# Recognition of a RelE/ParE family toxin by a nanobody

The target was a type II toxin-antitoxin system RelE/ParE family toxin from an unclassified Mesorhizobium. The starting design, a nanobody of 122 residues, had no clearly defined seat on it. Every structure and binding outcome described here was predicted from modeled complexes, and none was measured.

Target sequence: MRLVWTTSAKQDLGEIVTYIWYDSPSAAKRIRERVEKTTRYLRSQPYMGRVGELPDTREAFVPPSYRIVYRISDGTVSILRVLHTSRQWPPGPDAPADESS

Starting nanobody: QVQLQESGGGSVQAGGSLKLSCAASGRTSSTNSIGWFRQAPGQDREFVATIFWSGGTYYADSVKGRFTISRDNAKNTGYLQMNSLKPEDTAVYYCAAHSNDWGSIPPRYQYWGQGTQVTVSS

A model of the two together, with the target as the first chain:
């Protein structure tokens, strides 16, 4: 299947890697590699993730503490978000205006 | 292209406070964080703080508990509230922005302001 990244997902990855890099460049490299590997696996096995909280979404775990939120449509796997597992998703009732940021 | 302009610098006595602003214009959707750096005479530029689009923050140890970074996304403006200022905080303060989409290592700061002077007298 085709693999595409939304703007929000690219920004999520950038934030995660940058945040970790300030503490550990090697840990930042490892998490980036694990995310990239998981997205390649999703191209060949798009239904491997669990059904997500939002309609038409699925979630794949990236060890040790991240998840990929994605959608399958029209022969394409769309990476929607990359989130720390402790981060609330979907956004709470006090933040309905912009779920992509 | 993104243009950054700092404001709010000036002179203050030790223990005082200042609030810096960083106004961003241009294609601001191509950036996902605003950071602050500083450079004292004869020293290398030093990281101070960053705020991400998500609202996450990271601070250098030398400023934790004294400085607070924030932003107003509707105005494309970042802020650095500096409290309990010390003479060691005297420097030119620069705001910077980067998109770091795809998680480049090291993170690249692509856009820089011209700097604003902060002077803290004892």
């Amino acid at each position: 299947m085709r693999l595409v990244w939304t703007t929000s997902a690219k920004q999520d990855l950038g934030e995660i890697v940058t945040y970790i890099w300030y503490d550990s460049p090697s840990a930042a490299k490892r998490i980036r590699e694990r995310v990239e590997k998981t997205t390649r696996y999703l191209r060949s096995q798009p239904y491997m993730g669990r059904v997500g909280e939002l309609p038409d979404t699925r979630e794949a775990f990236v060890p040790p503490s991240y998840r990929i939120v994605y959608r399958i449509s029209d022969g394409t796997v769309s990476i929607l978000r990359v989130l720390h597992t402790s981060r609330q998703w979907p956004p709470g009732p006090d933040a309905p205006a912009d779920e992509s940021s | 292209q993104v243009q950054l302009q700092e404001s709010g610098g000036g002179s203050v006595q030790a223990g005082g406070s200042l609030k810096l602003s960083c106004a961003a214009s241009g294609r601001t959707s191509s950036t996902n964080s605003i950071g602050w750096f500083r450079q004292a005479p004869g020293q290398d530029r030093e990281f101070v703080a960053t705020i991400f689009w998500s609202g996450g923050t990271y601070y250098a140890d030398s400023v934790k508990g004294r400085f607070t970074i924030s932003r107003d996304n509707a105005k494309n403006t970042g802020y650095l509230q500096m409290n309990s200022l010390k003479p060691e905080d005297t420097a030119v303060y620069y705001c910077a922005a980067h998109s770091n989409d795809w998680g480049s290592i090291p993170p690249r700061y692509q856009y820089w302001g011209q700097g604003t002077q902060v002077t803290v007298s004892s």

Residues are numbered sequentially along each chain, not by an antibody scheme. Each candidate was compared with its parent, the best design up to that point. All mutations were in the nanobody.

## Candidate 1: Arg31 and Val100

Carrying arginine in place of Thr31 and valine in place of Asn100, the modeled complex appeared more stable than the starting one. A defined pose emerged. In CDR1, Arg31 lay against the toxin's Gln11 and hydrogen-bonded to it, while in CDR3, Val100 rested on the toxin's helical Gly14 and Glu15. A small nonpolar side chain plausibly suited the exposed patch at a glycine, though neither mutation could be credited alone. Both were kept.

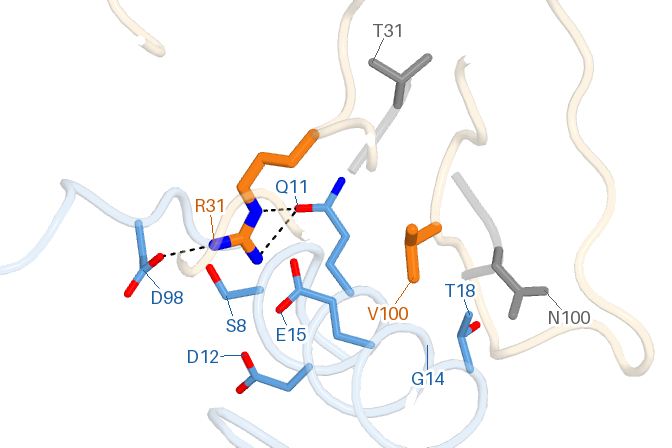
Valine in place of Asn100 and arginine in place of Thr31, with old side chains gray, new ones orange, and toxin residues, including Gln11, Gly14 and Glu15, blue. Each close-up shows one of several predicted models, with close polar atoms joined by dashes; only those that persist from model to model count as bonds in the text.

## Candidate 2: Phe102 and Ser109

The verdict on phenylalanine in place of Trp102 and serine in place of Tyr109 was reduced predicted binding. In the parent's CDR3, Trp102 touched the toxin's Trp5 and Lys10, and Tyr109 hydrogen-bonded to its Tyr22. The candidate had no reliable pose. Serine may have been too short to preserve that bond, but the two mutations were not separated.

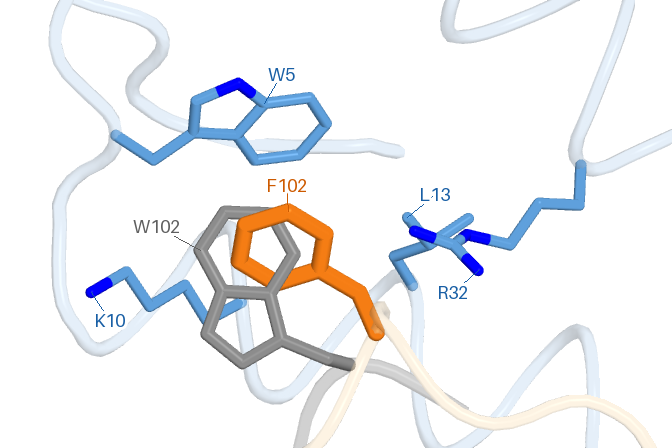
Phenylalanine in place of Trp102, with toxin Trp5, Lys10, Leu13 and Arg32.

## Candidate 3: Met50 and His53

With methionine in place of Thr50 and histidine in place of Trp53, both in CDR2, predicted affinity was similar to the parent's. Met50 kept threonine's contact with toxin Tyr22 and added Thr18. His53 exchanged a backbone hydrogen bond to toxin Glu15 for contact with Gln11 and a hydrogen bond to Asp98, while the binder's Arg31 stopped packing against Gln11. Gains and losses apparently canceled, and the parent stayed.

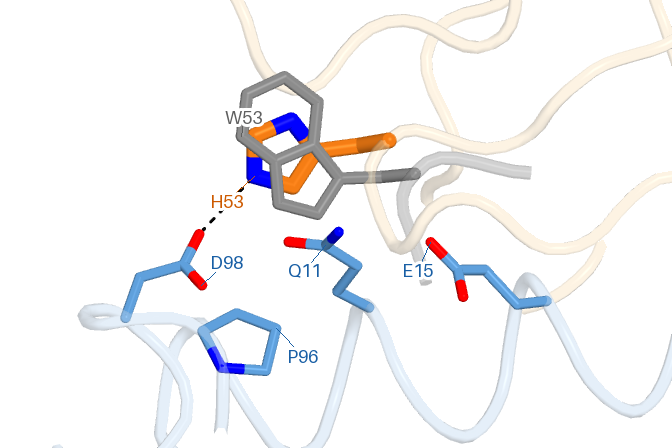
Histidine in place of Trp53, with toxin Gln11, Glu15 and Asp98.

## Candidate 4: His52 and Leu105

Put simply, histidine in place of Phe52 and leucine in place of Ile105 were predicted to make the nanobody stick far less tightly. Phe52 in CDR2 had covered toxin Glu15, Thr18 and Tyr19, and Ile105 in CDR3 had met toxin Val17, Ala28 and Lys29. The candidate could not be placed with confidence. A more polar ring, altered branching, or both may have spoiled the fit.

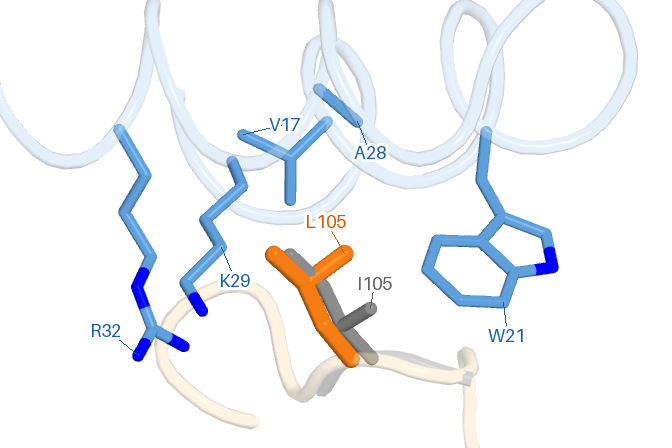
Leucine in place of Ile105, with toxin Val17, Ala28 and Lys29.

## Candidate 5: Phe105 and Thr107

Judged against the parent, phenylalanine in place of Ile105 and threonine in place of Pro107 conferred diminished predicted binding. The parent's Ile105 lay by toxin Val17, Ala28 and Lys29, and its Pro107 against Thr18 and Trp21. No dependable pose remained, perhaps because the phenyl ring crowded its site or CDR3 lost proline's rigidity.

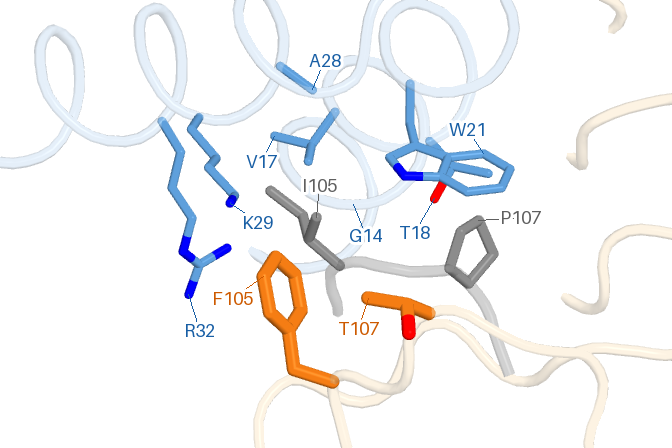
Overlay showing phenylalanine in place of Ile105 and threonine in place of Pro107, with toxin Val17, Thr18 and Trp21.

## Candidate 6: Asn100 and Lys107

Predicted binding worsened greatly with asparagine in place of Val100 and lysine in place of Pro107. Val100 had covered toxin Gly14 and Glu15, and Pro107 had met Thr18 and Trp21 further along the helix. The pose became uncertain, suggesting that one or both sites preferred a compact nonpolar residue.

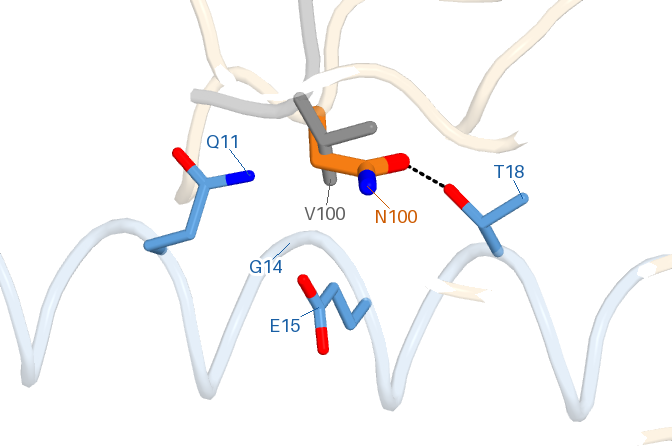
Asparagine in place of Val100, with toxin Gly14, Glu15 and Thr18.

## Candidate 7: Leu30 and Tyr103

Carrying leucine in place of Ser30 and tyrosine in place of Gly103, the modeled complex appeared about as stable as the parent's. Position 30 in CDR1 made no lasting contact either way. Gly103 in CDR3 had only grazed the toxin, whereas Tyr103 made a backbone hydrogen bond to its Arg32, and the binder's Trp102 reached toxin Leu13. These additions brought no evident benefit, and neither mutation was kept.

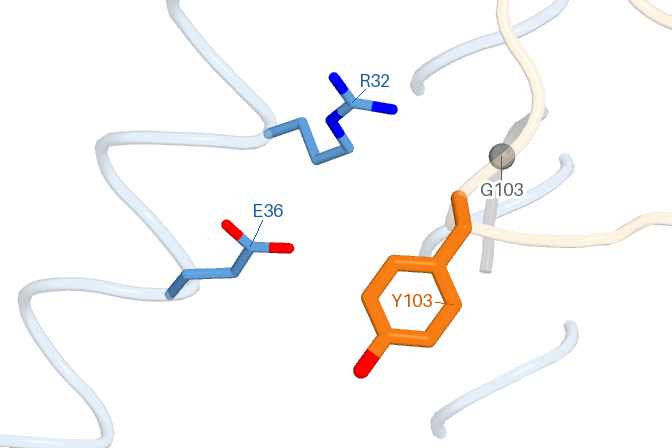
Overlay showing tyrosine in place of Gly103, with toxin Arg32 and Glu36.

## Candidate 8: Asp50 and Glu103

The verdict on aspartate in place of Thr50 and glutamate in place of Gly103 was improved predicted binding. Asp50 added a hydrogen bond to the existing contact with toxin Tyr22, and Glu103 made a backbone hydrogen bond to toxin Arg32. The binder's Ile105 gained contact with Trp21, while its Arg31 ceased packing against Gln11. Tyr103 had made a similar backbone bond without benefit, so the new bond to Tyr22 or an acid near Arg32 may have mattered more. This candidate became the parent.

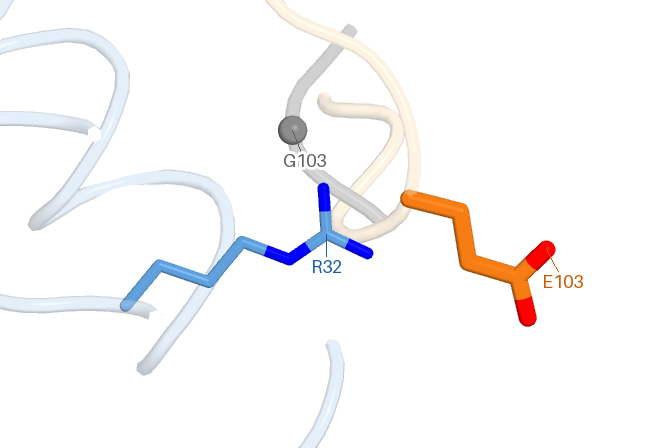
Overlay showing glutamate in place of Gly103, with toxin Arg32.

## Candidate 9: His31 and Trp50

With histidine in place of Arg31 and tryptophan in place of Asp50, predicted affinity was far lower. In this parent, Arg31 formed a salt bridge with toxin Asp98, and Asp50 bonded to toxin Tyr22. The candidate found no settled pose. Histidine, shorter and mostly neutral, probably replaced arginine poorly, and tryptophan may have been too bulky.

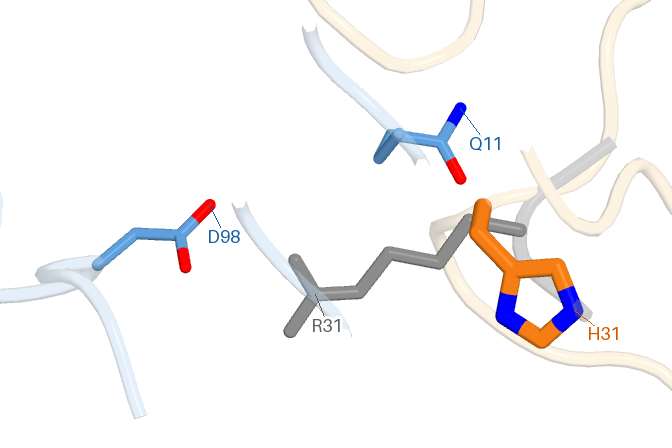
Overlay showing histidine in place of Arg31, with toxin Gln11 and Asp98.

## Candidate 10: Thr54, Arg58 and His109

Threonine in place of Ser54, arginine in place of Tyr58 and histidine in place of Tyr109 were predicted to make the nanobody stick much less tightly. All three original residues had hydrogen-bonded to the toxin: Ser54 to Glu15, Tyr58 to Asp23, and Tyr109 to Tyr22. Tyr58, in CDR2, had also leaned on toxin Tyr19 and Tyr22. Disturbing this network may explain why no clear pose survived.

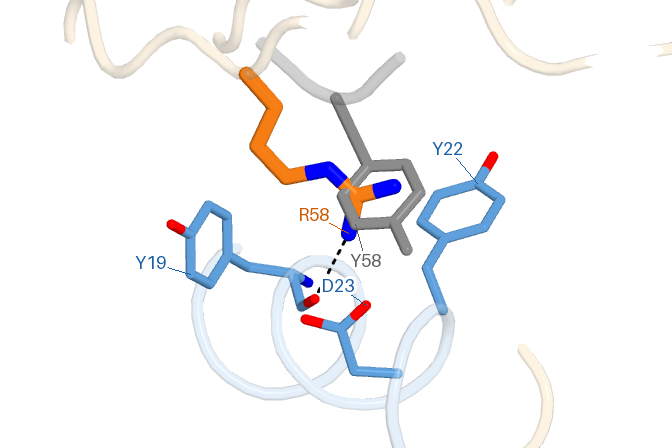
Arginine in place of Tyr58, with toxin Tyr19, Tyr22 and Asp23.

## Candidate 11: Glu105 and Glu106

Judged against the parent, glutamate in place of both Ile105 and Pro106 conferred improved predicted binding. Glu105 retained isoleucine's contacts with toxin Val17, Trp21, Ala28 and Lys29, adding a salt bridge to Arg32 and a backbone hydrogen bond to Thr18. Glu106 touched toxin Trp21 as proline had, and the binder's Pro107 reached Tyr22. Glutamate's methylene groups apparently preserved packing while its tip supplied charge. Both mutations were carried forward.

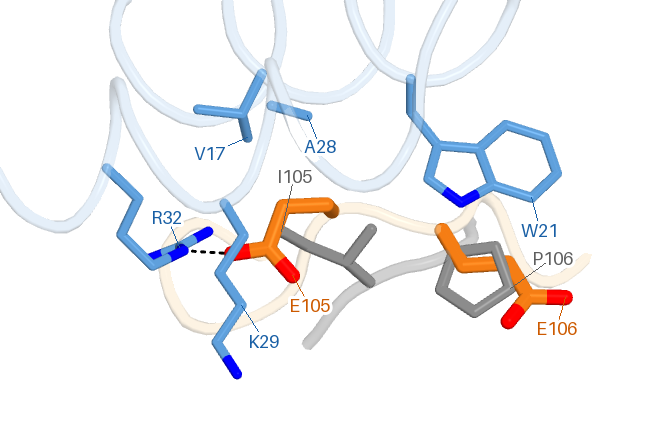
Glutamate in place of Ile105 and Pro106, with toxin Val17, Trp21 and Arg32.

## Candidate 12: Ile57, Met58 and Asp105

Predicted binding worsened sharply with isoleucine in place of Thr57, methionine in place of Tyr58 and aspartate in place of Glu105. Thr57 in CDR2 had merely brushed toxin Tyr19, so the other mutations seemed likelier causes of the unresolved pose. Methionine lacked tyrosine's ring and hydroxyl for engaging toxin Tyr22 and Asp23, and aspartate offered less reach toward toxin Arg32.

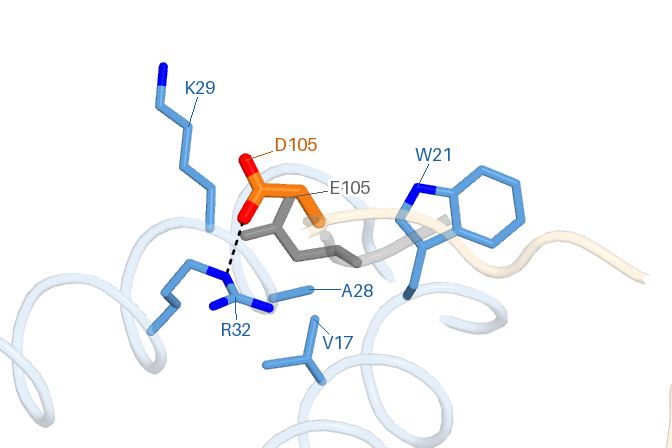
Aspartate in place of Glu105, with toxin Val17, Trp21 and Arg32.

## Candidate 13: Thr50, Met52 and Phe102

Carrying threonine in place of Asp50, methionine in place of Phe52 and phenylalanine in place of Trp102, the modeled complex appeared more stable than the parent's. Thr50 still touched toxin Tyr22 but gave up the hydrogen bond. Met52 added toxin Tyr22 to its predecessor's contacts, and Phe102 added Leu13, suggesting a closer nonpolar fit.

Elsewhere, the binder's Arg31 gained a hydrogen bond to Gln11 and a salt bridge to Asp12, though it approached the toxin's like-charged Arg81. Its Tyr58 lost contact with Tyr19 and the bond to Asp23, and its Glu105 left Trp21. No single mutation could be credited, and all three were kept.

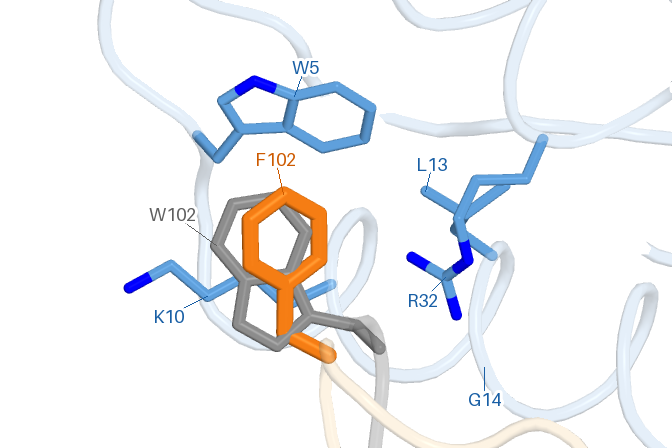
Phenylalanine in place of Trp102, with toxin Trp5, Lys10, Leu13 and Gly14.

## Candidate 14: Asn30, Thr104 and Tyr106

The verdict on asparagine in place of Ser30, threonine in place of Ser104 and tyrosine in place of Glu106 was reduced predicted binding. Each position kept its toxin partners: 30 grazed Gln11, 104 met Gly14 and Arg32, and 106 touched Trp21. However, the binder's Glu105 lost its hold on toxin Val17 and Thr18, while its His98 engaged Thr18. That rearrangement of CDR3, or the lost negative charge, may have been responsible.

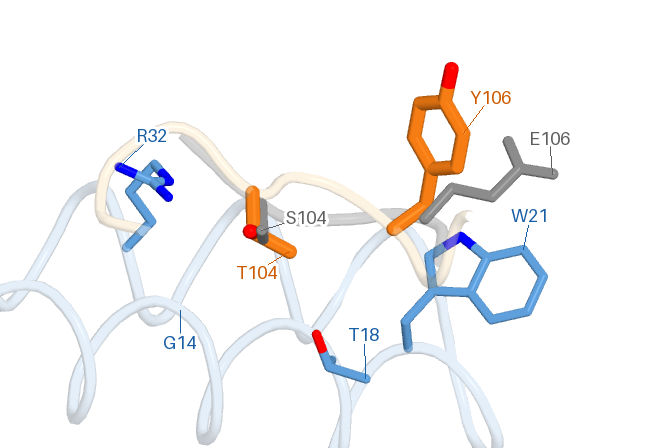
Threonine in place of Ser104 and tyrosine in place of Glu106, with toxin Gly14, Trp21 and Arg32.

## Candidate 15: Thr58 and Gln105

With threonine in place of Tyr58 and glutamine in place of Glu105, predicted affinity was far lower. Tyr58 had lain against toxin Tyr22 and Asp23, bonding to the backbone of Tyr22, while Glu105 had engaged toxin Val17 and Thr18. No convincing pose was found. Losing the ring or the charge may have mattered, although Glu105 had no salt bridge in this parent.

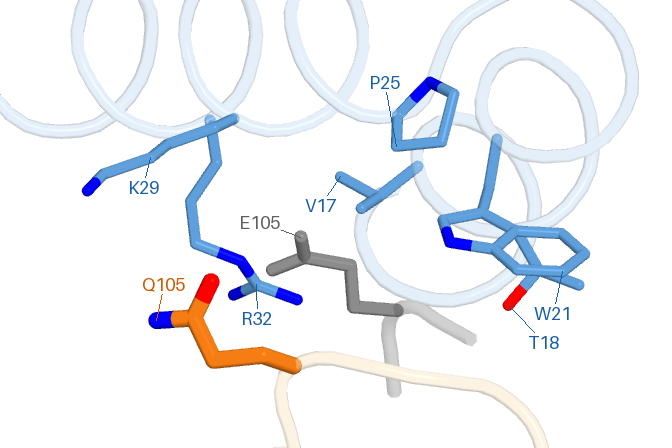
Overlay showing glutamine in place of Glu105, with toxin Val17, Thr18, Lys29 and Arg32.

## Candidate 16: Leu30 and Ile31

Put simply, leucine in place of Ser30 and isoleucine in place of Arg31 were expected to loosen the nanobody's grip greatly. The pose was no longer defined. Ser30 had scarcely met the toxin, and leucine there had been tolerated earlier. Suspicion therefore fell on isoleucine, which could reproduce neither arginine's hydrogen bond to toxin Gln11 nor its salt bridge to Asp12.

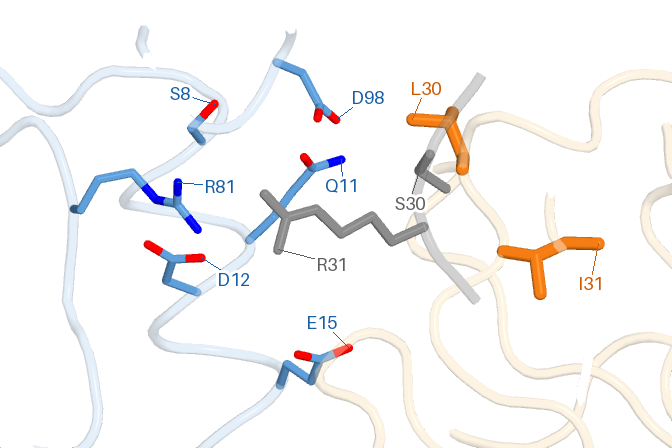
Overlay showing isoleucine in place of Arg31 and leucine in place of Ser30, with toxin Gln11, Asp12 and Arg81.

## Candidate 17: Asn100 and Ile107

Judged against the parent, asparagine in place of Val100 and isoleucine in place of Pro107 conferred greatly diminished predicted binding. Val100 had covered toxin Gly14 and Glu15, and Pro107 had nestled among toxin Thr18, Trp21 and Tyr22. The candidate could not be placed reliably even though position 107 remained nonpolar, suggesting a need for valine's packing, proline's shape, or both.

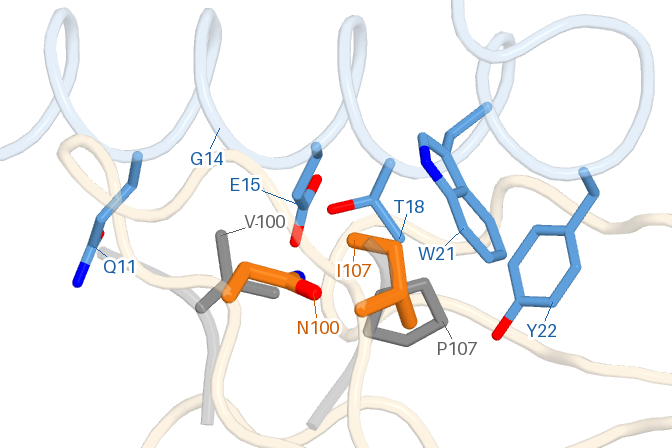
Isoleucine in place of Pro107 and asparagine in place of Val100, with toxin Gly14, Glu15, Trp21 and Tyr22.

## What the target favored

Candidate 13 was the best design, with far better predicted binding than the start and an interface modeled with moderate confidence. It differed from the start by Arg31, Met52, Val100, Phe102, Glu103, Glu105 and Glu106.

Final nanobody: QVQLQESGGGSVQAGGSLKLSCAASGRTSSRNSIGWFRQAPGQDREFVATIMWSGGTYYADSVKGRFTISRDNAKNTGYLQMNSLKPEDTAVYYCAAHSVDFESEEPRYQYWGQGTQVTVSS

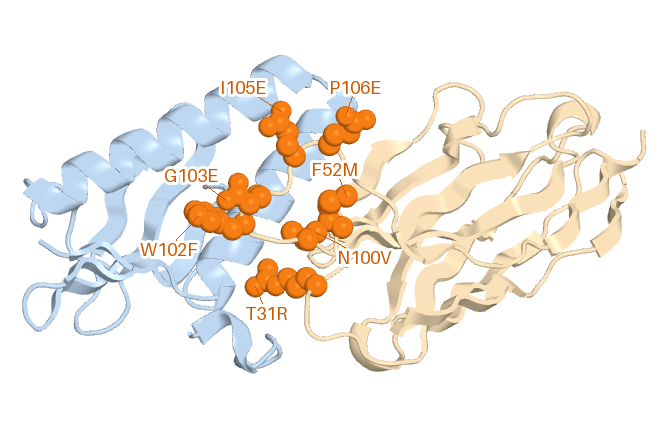
The whole final complex, with the toxin pale blue, the nanobody pale orange, and side chains that differ from the start as orange spheres.

The predictions favored a binder that covered the toxin's helical face from Lys10 to Asp23. Nonpolar packing came from compact Val100 over toxin Gly14 and Glu15, aromatic Phe102 by Trp5 and Leu13, and flexible Met52 and rigid Pro107 around Thr18 and Tyr22. Polar recognition came from the binder's long, basic Arg31 at toxin Gln11 and Asp12, its Ser54 at Glu15, and its Tyr58 and Tyr109 at Tyr22. Glutamates at binder positions 103, 105 and 106 accompanied gains, possibly by complementing the toxin's Lys29 and Arg32.

The predictions disfavored candidates that removed the binder's Arg31 or either of those tyrosines, put polar residues at 52 or 100, replaced Pro107, or shortened or neutralized Glu105. Position 50 accepted threonine, methionine and aspartate, whereas tryptophan came with a large loss. Because mutations were always made together, these preferences were inferences from combinations.